Shaping a minibinder against a Polaribacter SPOR domain protein

The starting design is a helical minibinder of 79 residues, set against a SPOR domain-containing protein from Polaribacter.

Target sequence: MKNFLFLIFMSFFFINTNSLSAQENENYLKVIAKSLPEQYLKSNSELFYTIQIGAFKNENKILDSVDNIVKTKENNLTKYRLGEFSTYEEAVEYKKMLLSVCNDAFIVPIKNGERIHIREALKLSAIL

Starting binder: MEEEERELRFGKEEEEEMLQMLRGGMGLDEVEFVVPPMTLEELKYFYEKLKKEYEKTKDENIKARLKIIQRAYNSKLNQ

The predicted pose of the binder on its target:
């Protein structure tokens, strides 16, 4: 009984997945990105997590205008990322907000400036 | 038979991130980043998940990702 209250809580998430117009998604993305706390704009940690929200052959004008956006060119793609979180759990919480407007958003771990695989990053974190 | 549908070696959070990476953006280099470390069981699992999505949507981008996963699966079988 008590443990199933969290499952009912998750039904709220389902209601919040209503389809939004492209203009409303753009506006919501800009609000979410602008509201990113300053402590998550730059990490001094060896390992941090960022959230990739897009990867395109050409630059994306909408994403170029998003506050706090980070652009990186890798493998002939322009990749757009938000935040530098010192823990996976902090990145997960921020990603939850982004998924309503960026369905394919995912967490990218960076160690010493280089992308590593998520399994490897989580193994390093689990040592603690 | 029931053991064939066993859970993946890593938790549901890792599973969800792997699935998001497989779909990601313009994404084929993202898929090629995540696929080589996968085991045969993981490749089969994610193939089936994406195949169901393809059957519902007929999305050509998902079809391209299925081909990459299938190639990796076949490659591991032949080693």
């Amino acid at each position: 009984m008590k443990n199933f209250l969290f499952l009912i809580f998750m039904s709220f998430f389902f209601i919040n997945t209503n389809s939004l117009s492209a203009q409303e998604n753009e506006n919501y993305l800009k609000v979410i990105a602008k509201s990113l706390p300053e402590q998550y704009l730059k990490s001094n940690s060896e390992l941090f997590y960022t959230i990739q929200i897009g990867a395109f052959k050409n630059e994306n004008k909408i994403l170029d205008s998003v506050d706090n956006i980070v652009k990186t060119k890798e493998n002939n793609l322009t990749k757009y990322r938000l935040g530098e979180f010192s823990t996976y759990e902090e990145a997960v919480e921020y990603k939850k907000m982004l998924l309503s407007v960026c369905n394919d958003a995912f967490i990218v771990p960076i160690k010493n400036g280089e992308r590593i695989h998520i399994r490897e990053a989580l193994k390093l974190s689990a040592i603690l | 038979m029931e053991e064939e549908e066993r859970e993946l070696r890593f938790g549901k959070e890792e599973e969800e991130e792997m699935l998001q990476m497989l779909r990601g953006g313009m994404g084929l280099d993202e898929v090629e980043f995540v696929v080589p470390p996968m085991t045969l069981e993981e490749l089969k699992y994610f193939y089936e998940k994406l195949k169901k999505e393809y059957e519902k949507t007929k999305d050509e981008n998902i079809k391209a990702r299925l081909k990459i996963i299938q190639r990796a699966y076949n490659s591991k079988l032949n080693q």

On the binder's second helix, E13 and E17 lie against target Y88, E17 pairs with target K95, and Q20 and M21 rest on target F106. On the third, D29 and E30 pair with target K79, while F33 covers target R115, I116 and H117. Binder E42 reaches target R119 from the fourth helix.

All structures and binding effects here are model predictions, not experimental findings. Each step mutates the best design so far, called the baseline. Mutations are always in the binder, and the residues they contact are the target's.

Step 1 is M26W, at a loop methionine that grazes target A55. The resulting complex is predicted to be looser than the baseline. The model cannot place the variant with confidence, perhaps because the rigid indole needs more room than this spot offers.

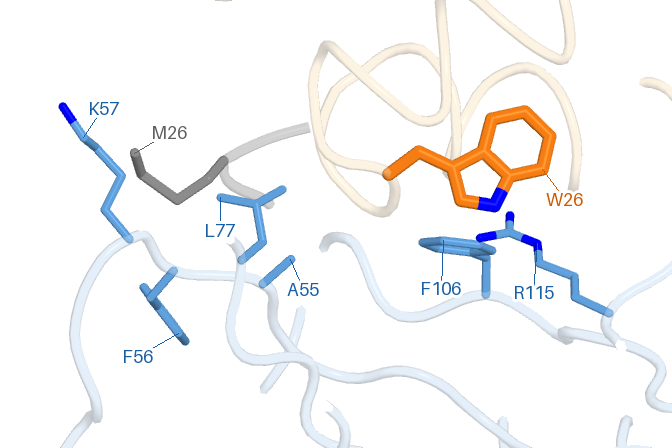
M26W overlaid on the baseline pose near target A55 and F106, with the old side chain gray, the new one orange and target residues blue. These views use one predicted model apiece and draw its polar contacts as dashes; some don't hold up in repeat predictions, and the text doesn't count them.

Step 2 examines R23V, at a second-helix arginine with no lasting target contact. Predicted binding is diminished, and no reliable pose emerges. Contacts do not explain this, though valine's poor fit in helices may matter.

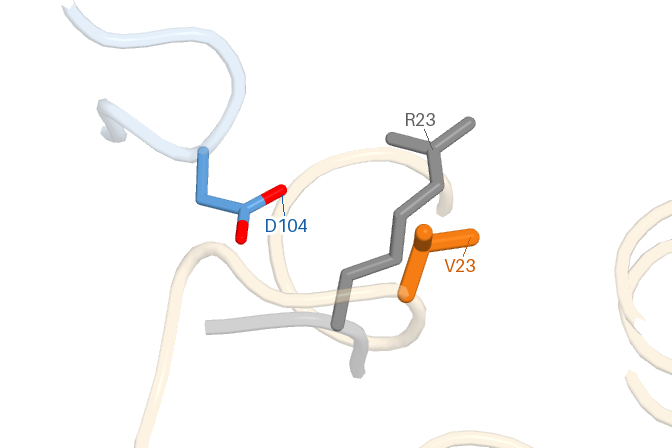
R23V overlaid on the baseline pose, with target D104.

Step 3 combines R23Y, G25N and F33D. R23 is off the interface, loop residue G25 brushes target D104, and F33 covers R115 through H117. Predicted affinity decreases, and the pose becomes uncertain. Trading a broad ring for a small charged group is a plausible cause, but any of the three could contribute.

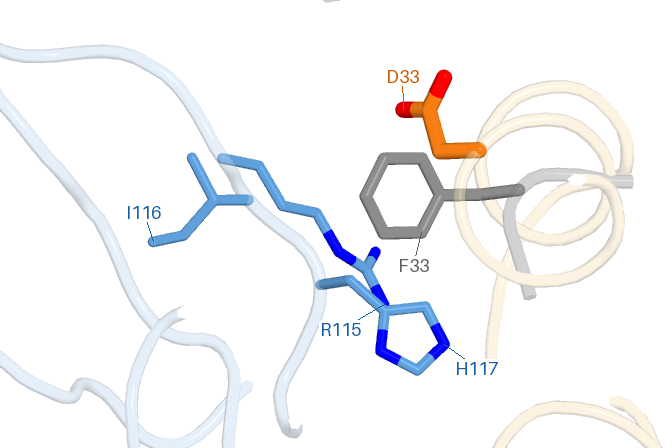
F33D with target R115, I116 and H117.

Step 4 brings V34A, P37F and E42D. On the third helix, V34 skims target H117 and P37 rests against it, while E42 pairs with R119. The set is predicted to weaken binding, with no dependable pose. Phenylalanine may crowd H117, or aspartate may fall short of R119, but the effects cannot be separated.

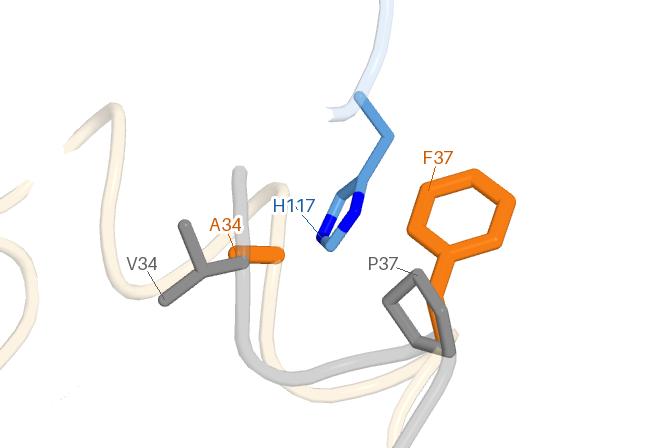
P37F and V34A overlaid on the baseline pose, with target H117.

Step 5 makes E14A, P36S and T39D. E14, on the second helix, just reaches target L122, while P36 and T39 have no regular partner. These mutations make the design bind far better in the model, and it becomes the baseline. A14 lightly touches I118, R119 and L122, S36 and D39 make no firm contact, and binder E17 stops packing on Y88. Removing a charge beside hydrophobic residues could help, as could removing a proline from the third helix, but neither is tested alone.

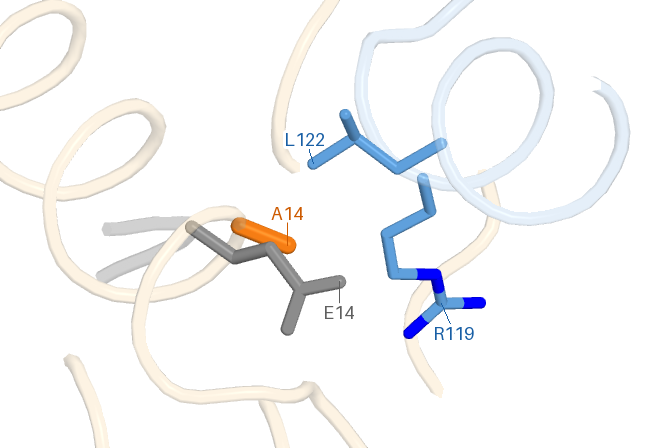
E14A with target R119 and L122.

Step 6 is R9G, at a loop arginine that makes no consistent contact. The complex is likely tighter, by prediction, and the mutation is kept. G9 only grazes target K123. Shedding a positive charge near that lysine, or freeing the loop, might account for the gain.

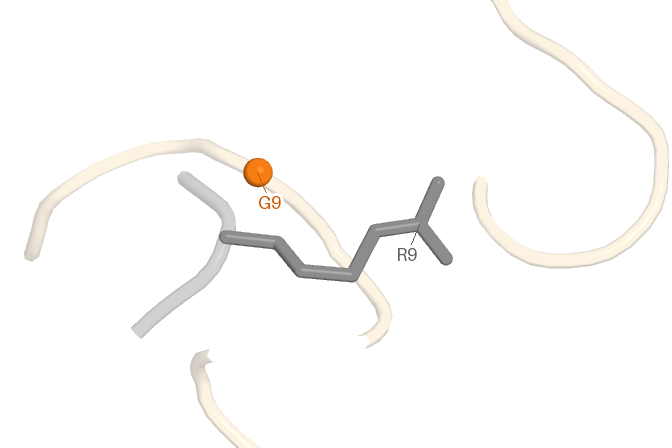
R9G, with no target residue close enough to be drawn.

Step 7 looks at M18Y, where the second-helix methionine lies on target H117. Modelled binding is diminished. Y18 packs on I118 and hydrogen-bonds to R119, but it leaves H117, and binder V34 loses the backbone hydrogen bond it makes to H117 in this baseline. The new contacts apparently do not cover that cost here.

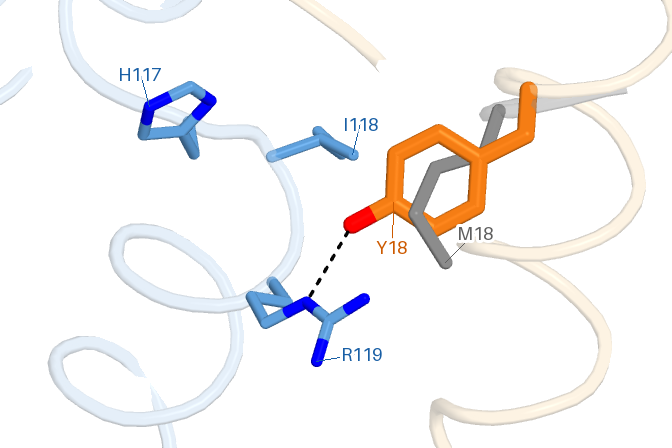
M18Y with target H117, I118 and R119.

Step 8 tries M26I. In the current baseline, M26 nestles against target Q52, I53, G54, D104 and F106. Predicted affinity falls sharply, and the binder has no well-defined placement. Since tryptophan also fared worse, this site probably suits a slender, flexible chain over a branched or bulky one.

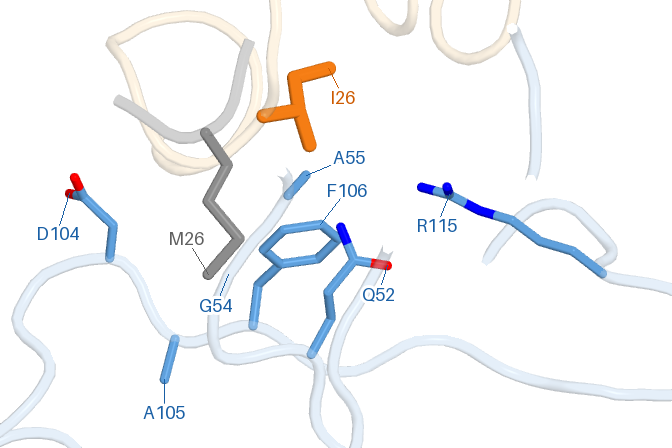
M26I with target Q52, G54, D104 and F106.

Step 9 joins E5L, M18Y and P37D. E5 sits off the interface on the first helix, while M18 and P37 both lean on target H117. Binding is predicted to stay about the same, so the baseline stands. L5 finds no partner, and Y18 packs on I118 and R119. D37 stays on H117 and adds a salt bridge and a backbone hydrogen bond to R119. Binder F10 also meets R119, while V34 loses its bond to H117. The aspartate may be offsetting the cost of the tyrosine.

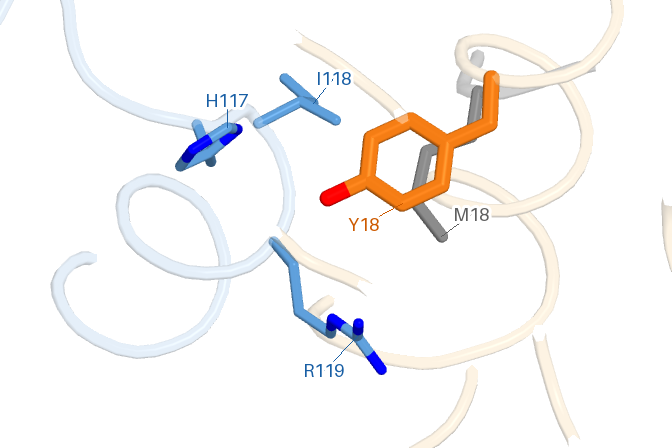
M18Y with target H117, I118 and R119.

Step 10 is P37E, replacing the same proline on target H117. The design binds far worse in the model. E37 keeps that packing and makes a backbone hydrogen bond to R119, but no salt bridge. Binder M18 shifts from H117 to I118, and the backbone bond to H117 passes from V34 to F33. Glutamate may be too long to pair with R119 from here, disturbing its neighbors without that reward.

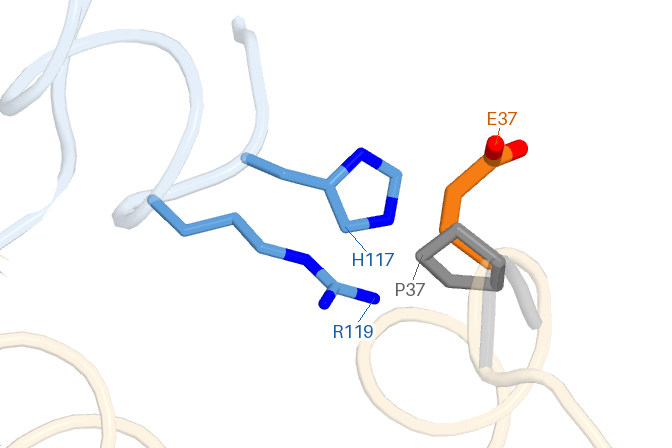
P37E with target H117 and R119.

Step 11 is M21L, at a second-helix methionine resting on target F106. The complex is expected to be looser than the baseline. L21 still lies on F106, so the contacts offer little explanation, though a branched chain may fit the ring less snugly.

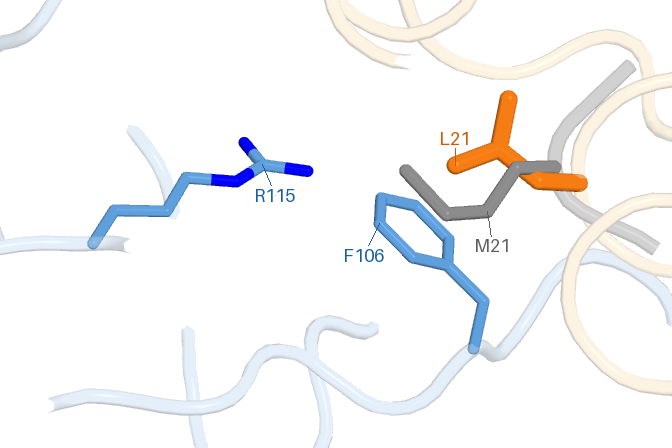
M21L with target F106 and R115.

Step 12 examines F33T, at the ring spanning target R115, I116 and H117. Predicted binding is greatly diminished, and the model settles on no clear pose. Threonine is probably too small and polar to cover this stretch, which also fits the earlier result with aspartate.

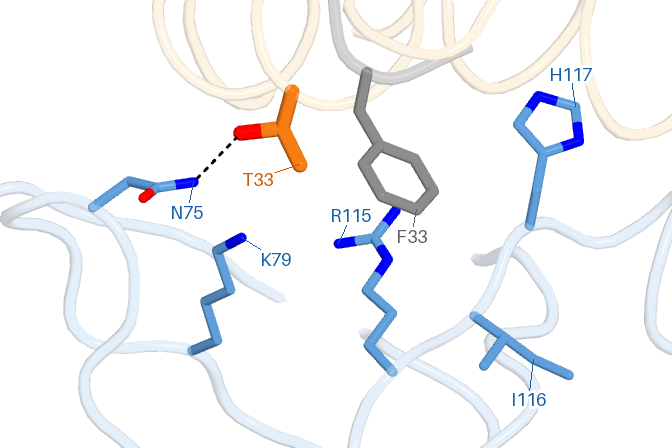
F33T with target R115, I116 and H117.

Step 13 groups E30Y, F33H and E42F. E30 hydrogen-bonds to target Q52, pairs with K79 and R115, and lies on F106, close to the like-charged E74. F33 covers R115 through H117, and E42 pairs with R119. Computed affinity drops steeply, leaving no trustworthy pose. Removing acids that face basic residues while making the ring more polar is likely costly, though each mutation's share is unknown.

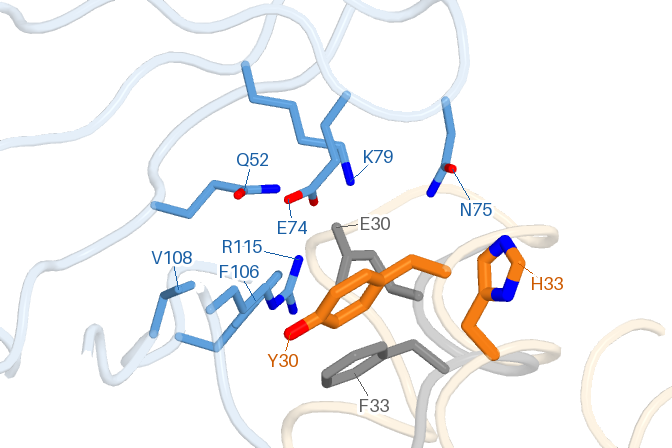
E30Y and F33H overlaid on the baseline pose, with target Q52, K79, F106 and R115.

Step 14 introduces F10D, D29K and E42R. Loop residue F10 has no stable contact. D29, near target E74, hydrogen-bonds to N75 and pairs with K79, and E42 pairs with R119. The combination is predicted to weaken binding greatly, and its placement is unresolved. The charge reversals would set positive groups against K79 and R119, a likely source of repulsion, although F10D may contribute too.

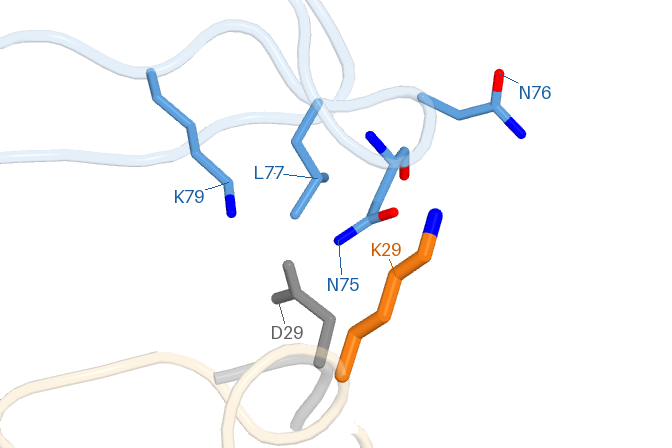
D29K overlaid on the baseline pose, with target N75, L77 and K79.

Step 15 is M18F, again at the methionine on target H117. It makes the design bind far worse in the model, with no convincing pose. A rigid ring may be awkward in these surroundings, and phenylalanine lacks the hydroxyl that could let tyrosine partly compensate.

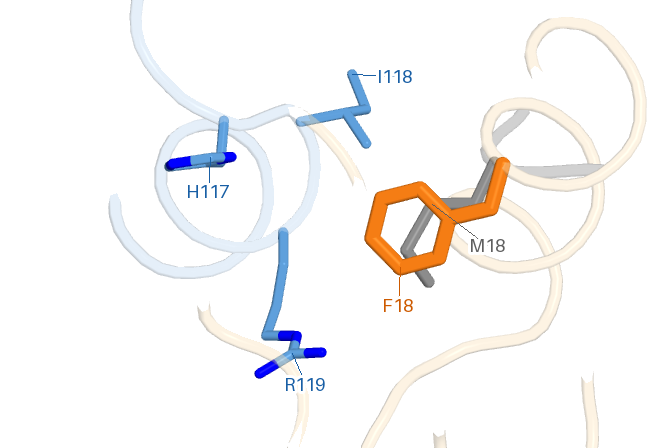
M18F with target H117, I118 and R119.

Step 16 combines M18Y, V34A and S75K. M18 lies on target H117, V34 bonds to H117 through its backbone, and binder S75 is off the interface on the fifth helix. The predicted complex is tighter, and all three are carried forward. Y18 packs on I118 and hydrogen-bonds to R119, while A34 and K75 have no persistent contacts. Binder F10 gains packing on R119, A14 packs on I118, and E13 makes a backbone hydrogen bond to Y88. Because M18Y alone fared worse, its companions seem to matter. The smaller A34 may make room for the ring, but a role for K75 cannot be excluded.

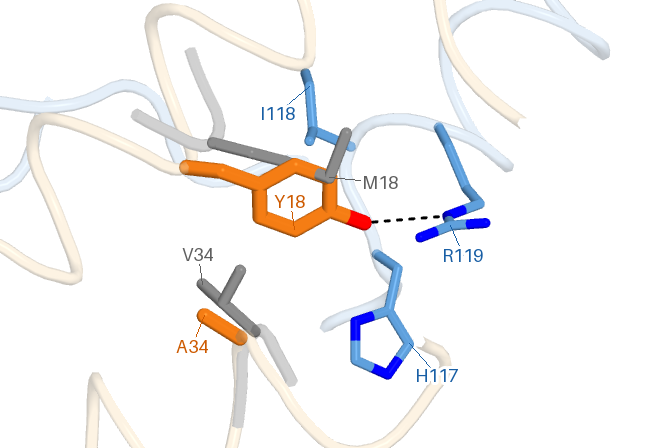
M18Y and V34A with target H117, I118 and R119.

Step 17 examines Q20N, at a second-helix glutamine that hydrogen-bonds to the backbone of target N103 and A105. Modelled binding is diminished. N20 keeps the A105 bond and packs on D104 and F106, but loses N103. One carbon shorter, it probably cannot bridge the same span.

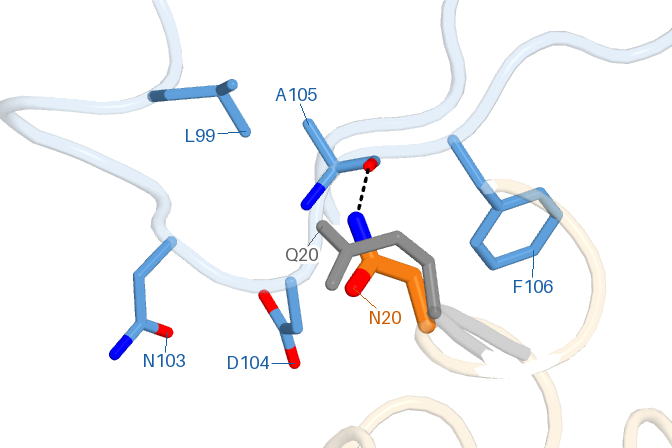
Q20N with target N103, D104, A105 and F106.

Step 18 tests P37D alone, with the proline now against target H117 and R119. Predicted affinity increases, and this becomes the baseline. D37 keeps the H117 packing and forms a salt bridge and a backbone hydrogen bond with R119. These appear to outweigh the loss of binder Y18's bond to R119 and A14's packing on I118. Unlike proline, aspartate offers a backbone NH, and its short reach seems to suit R119 better than glutamate did on the earlier baseline.

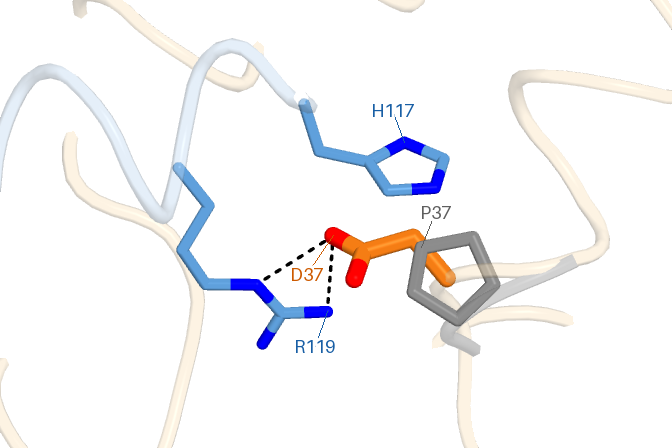
P37D with target H117 and R119.

Step 19 is E17D. This second-helix glutamate pairs with target K95, hydrogen-bonds to Y88 and the I107 backbone, and packs on Y88, I107 and I118. The mutation is predicted to weaken binding greatly. D17 keeps those polar links and still packs on I107, but trades packing on Y88 and I118 for F106. Binder E13 now meets V92, and A14 makes a backbone bond to Y88. The shorter chain may drag the helix out of position to reach its partners.

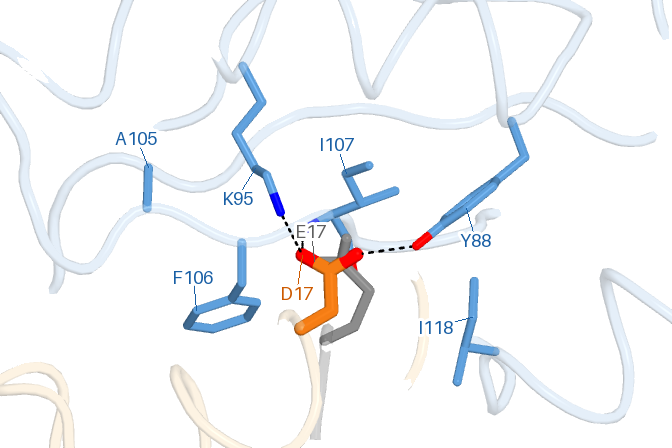
E17D with target Y88, K95, F106, I107 and I118.

The best design overall comes from step 18 and carries R9G, E14A, M18Y, V34A, P36S, P37D, T39D and S75K. It is predicted to bind far better than the start, with a confidently modelled interface.

Final binder: MEEEERELGFGKEAEEEYLQMLRGGMGLDEVEFAVSDMDLEELKYFYEKLKKEYEKTKDENIKARLKIIQRAYNKKLNQ

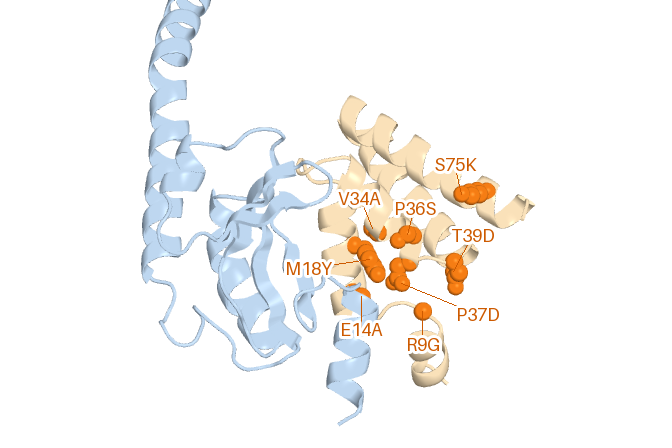
The whole final complex, with the target pale blue, the binder pale orange and side chains that differ from the start as orange spheres.

Against this target, the predictions favor a nonpolar core surrounded by polar groups of the right length. The binder's core is methionine at 21 on target F106, methionine at 26 beside target Q52 through A55, and phenylalanine at 33 across target R115 through H117. Around it, they favor glutamate at 17 for target Y88, K95 and I107, glutamine at 20 for the target backbone at N103 and A105, and aspartate at 37 for target R119. The binder's acids at 29, 30 and 42 also look worth keeping opposite target K79, R115 and R119, though they were only changed in groups.

The predictions also favor glycine at binder position 9, alanine at 14 as part of a set with S36 and D39, and tyrosine at 18 when accompanied by A34 and K75. They argue against branching at 21 or 26, tryptophan at 26, phenylalanine at 18, valine at 23, small polar residues at 33, shortening 17 or 20, lengthening the acid at 37, and positive charges facing the target's lysines and arginines.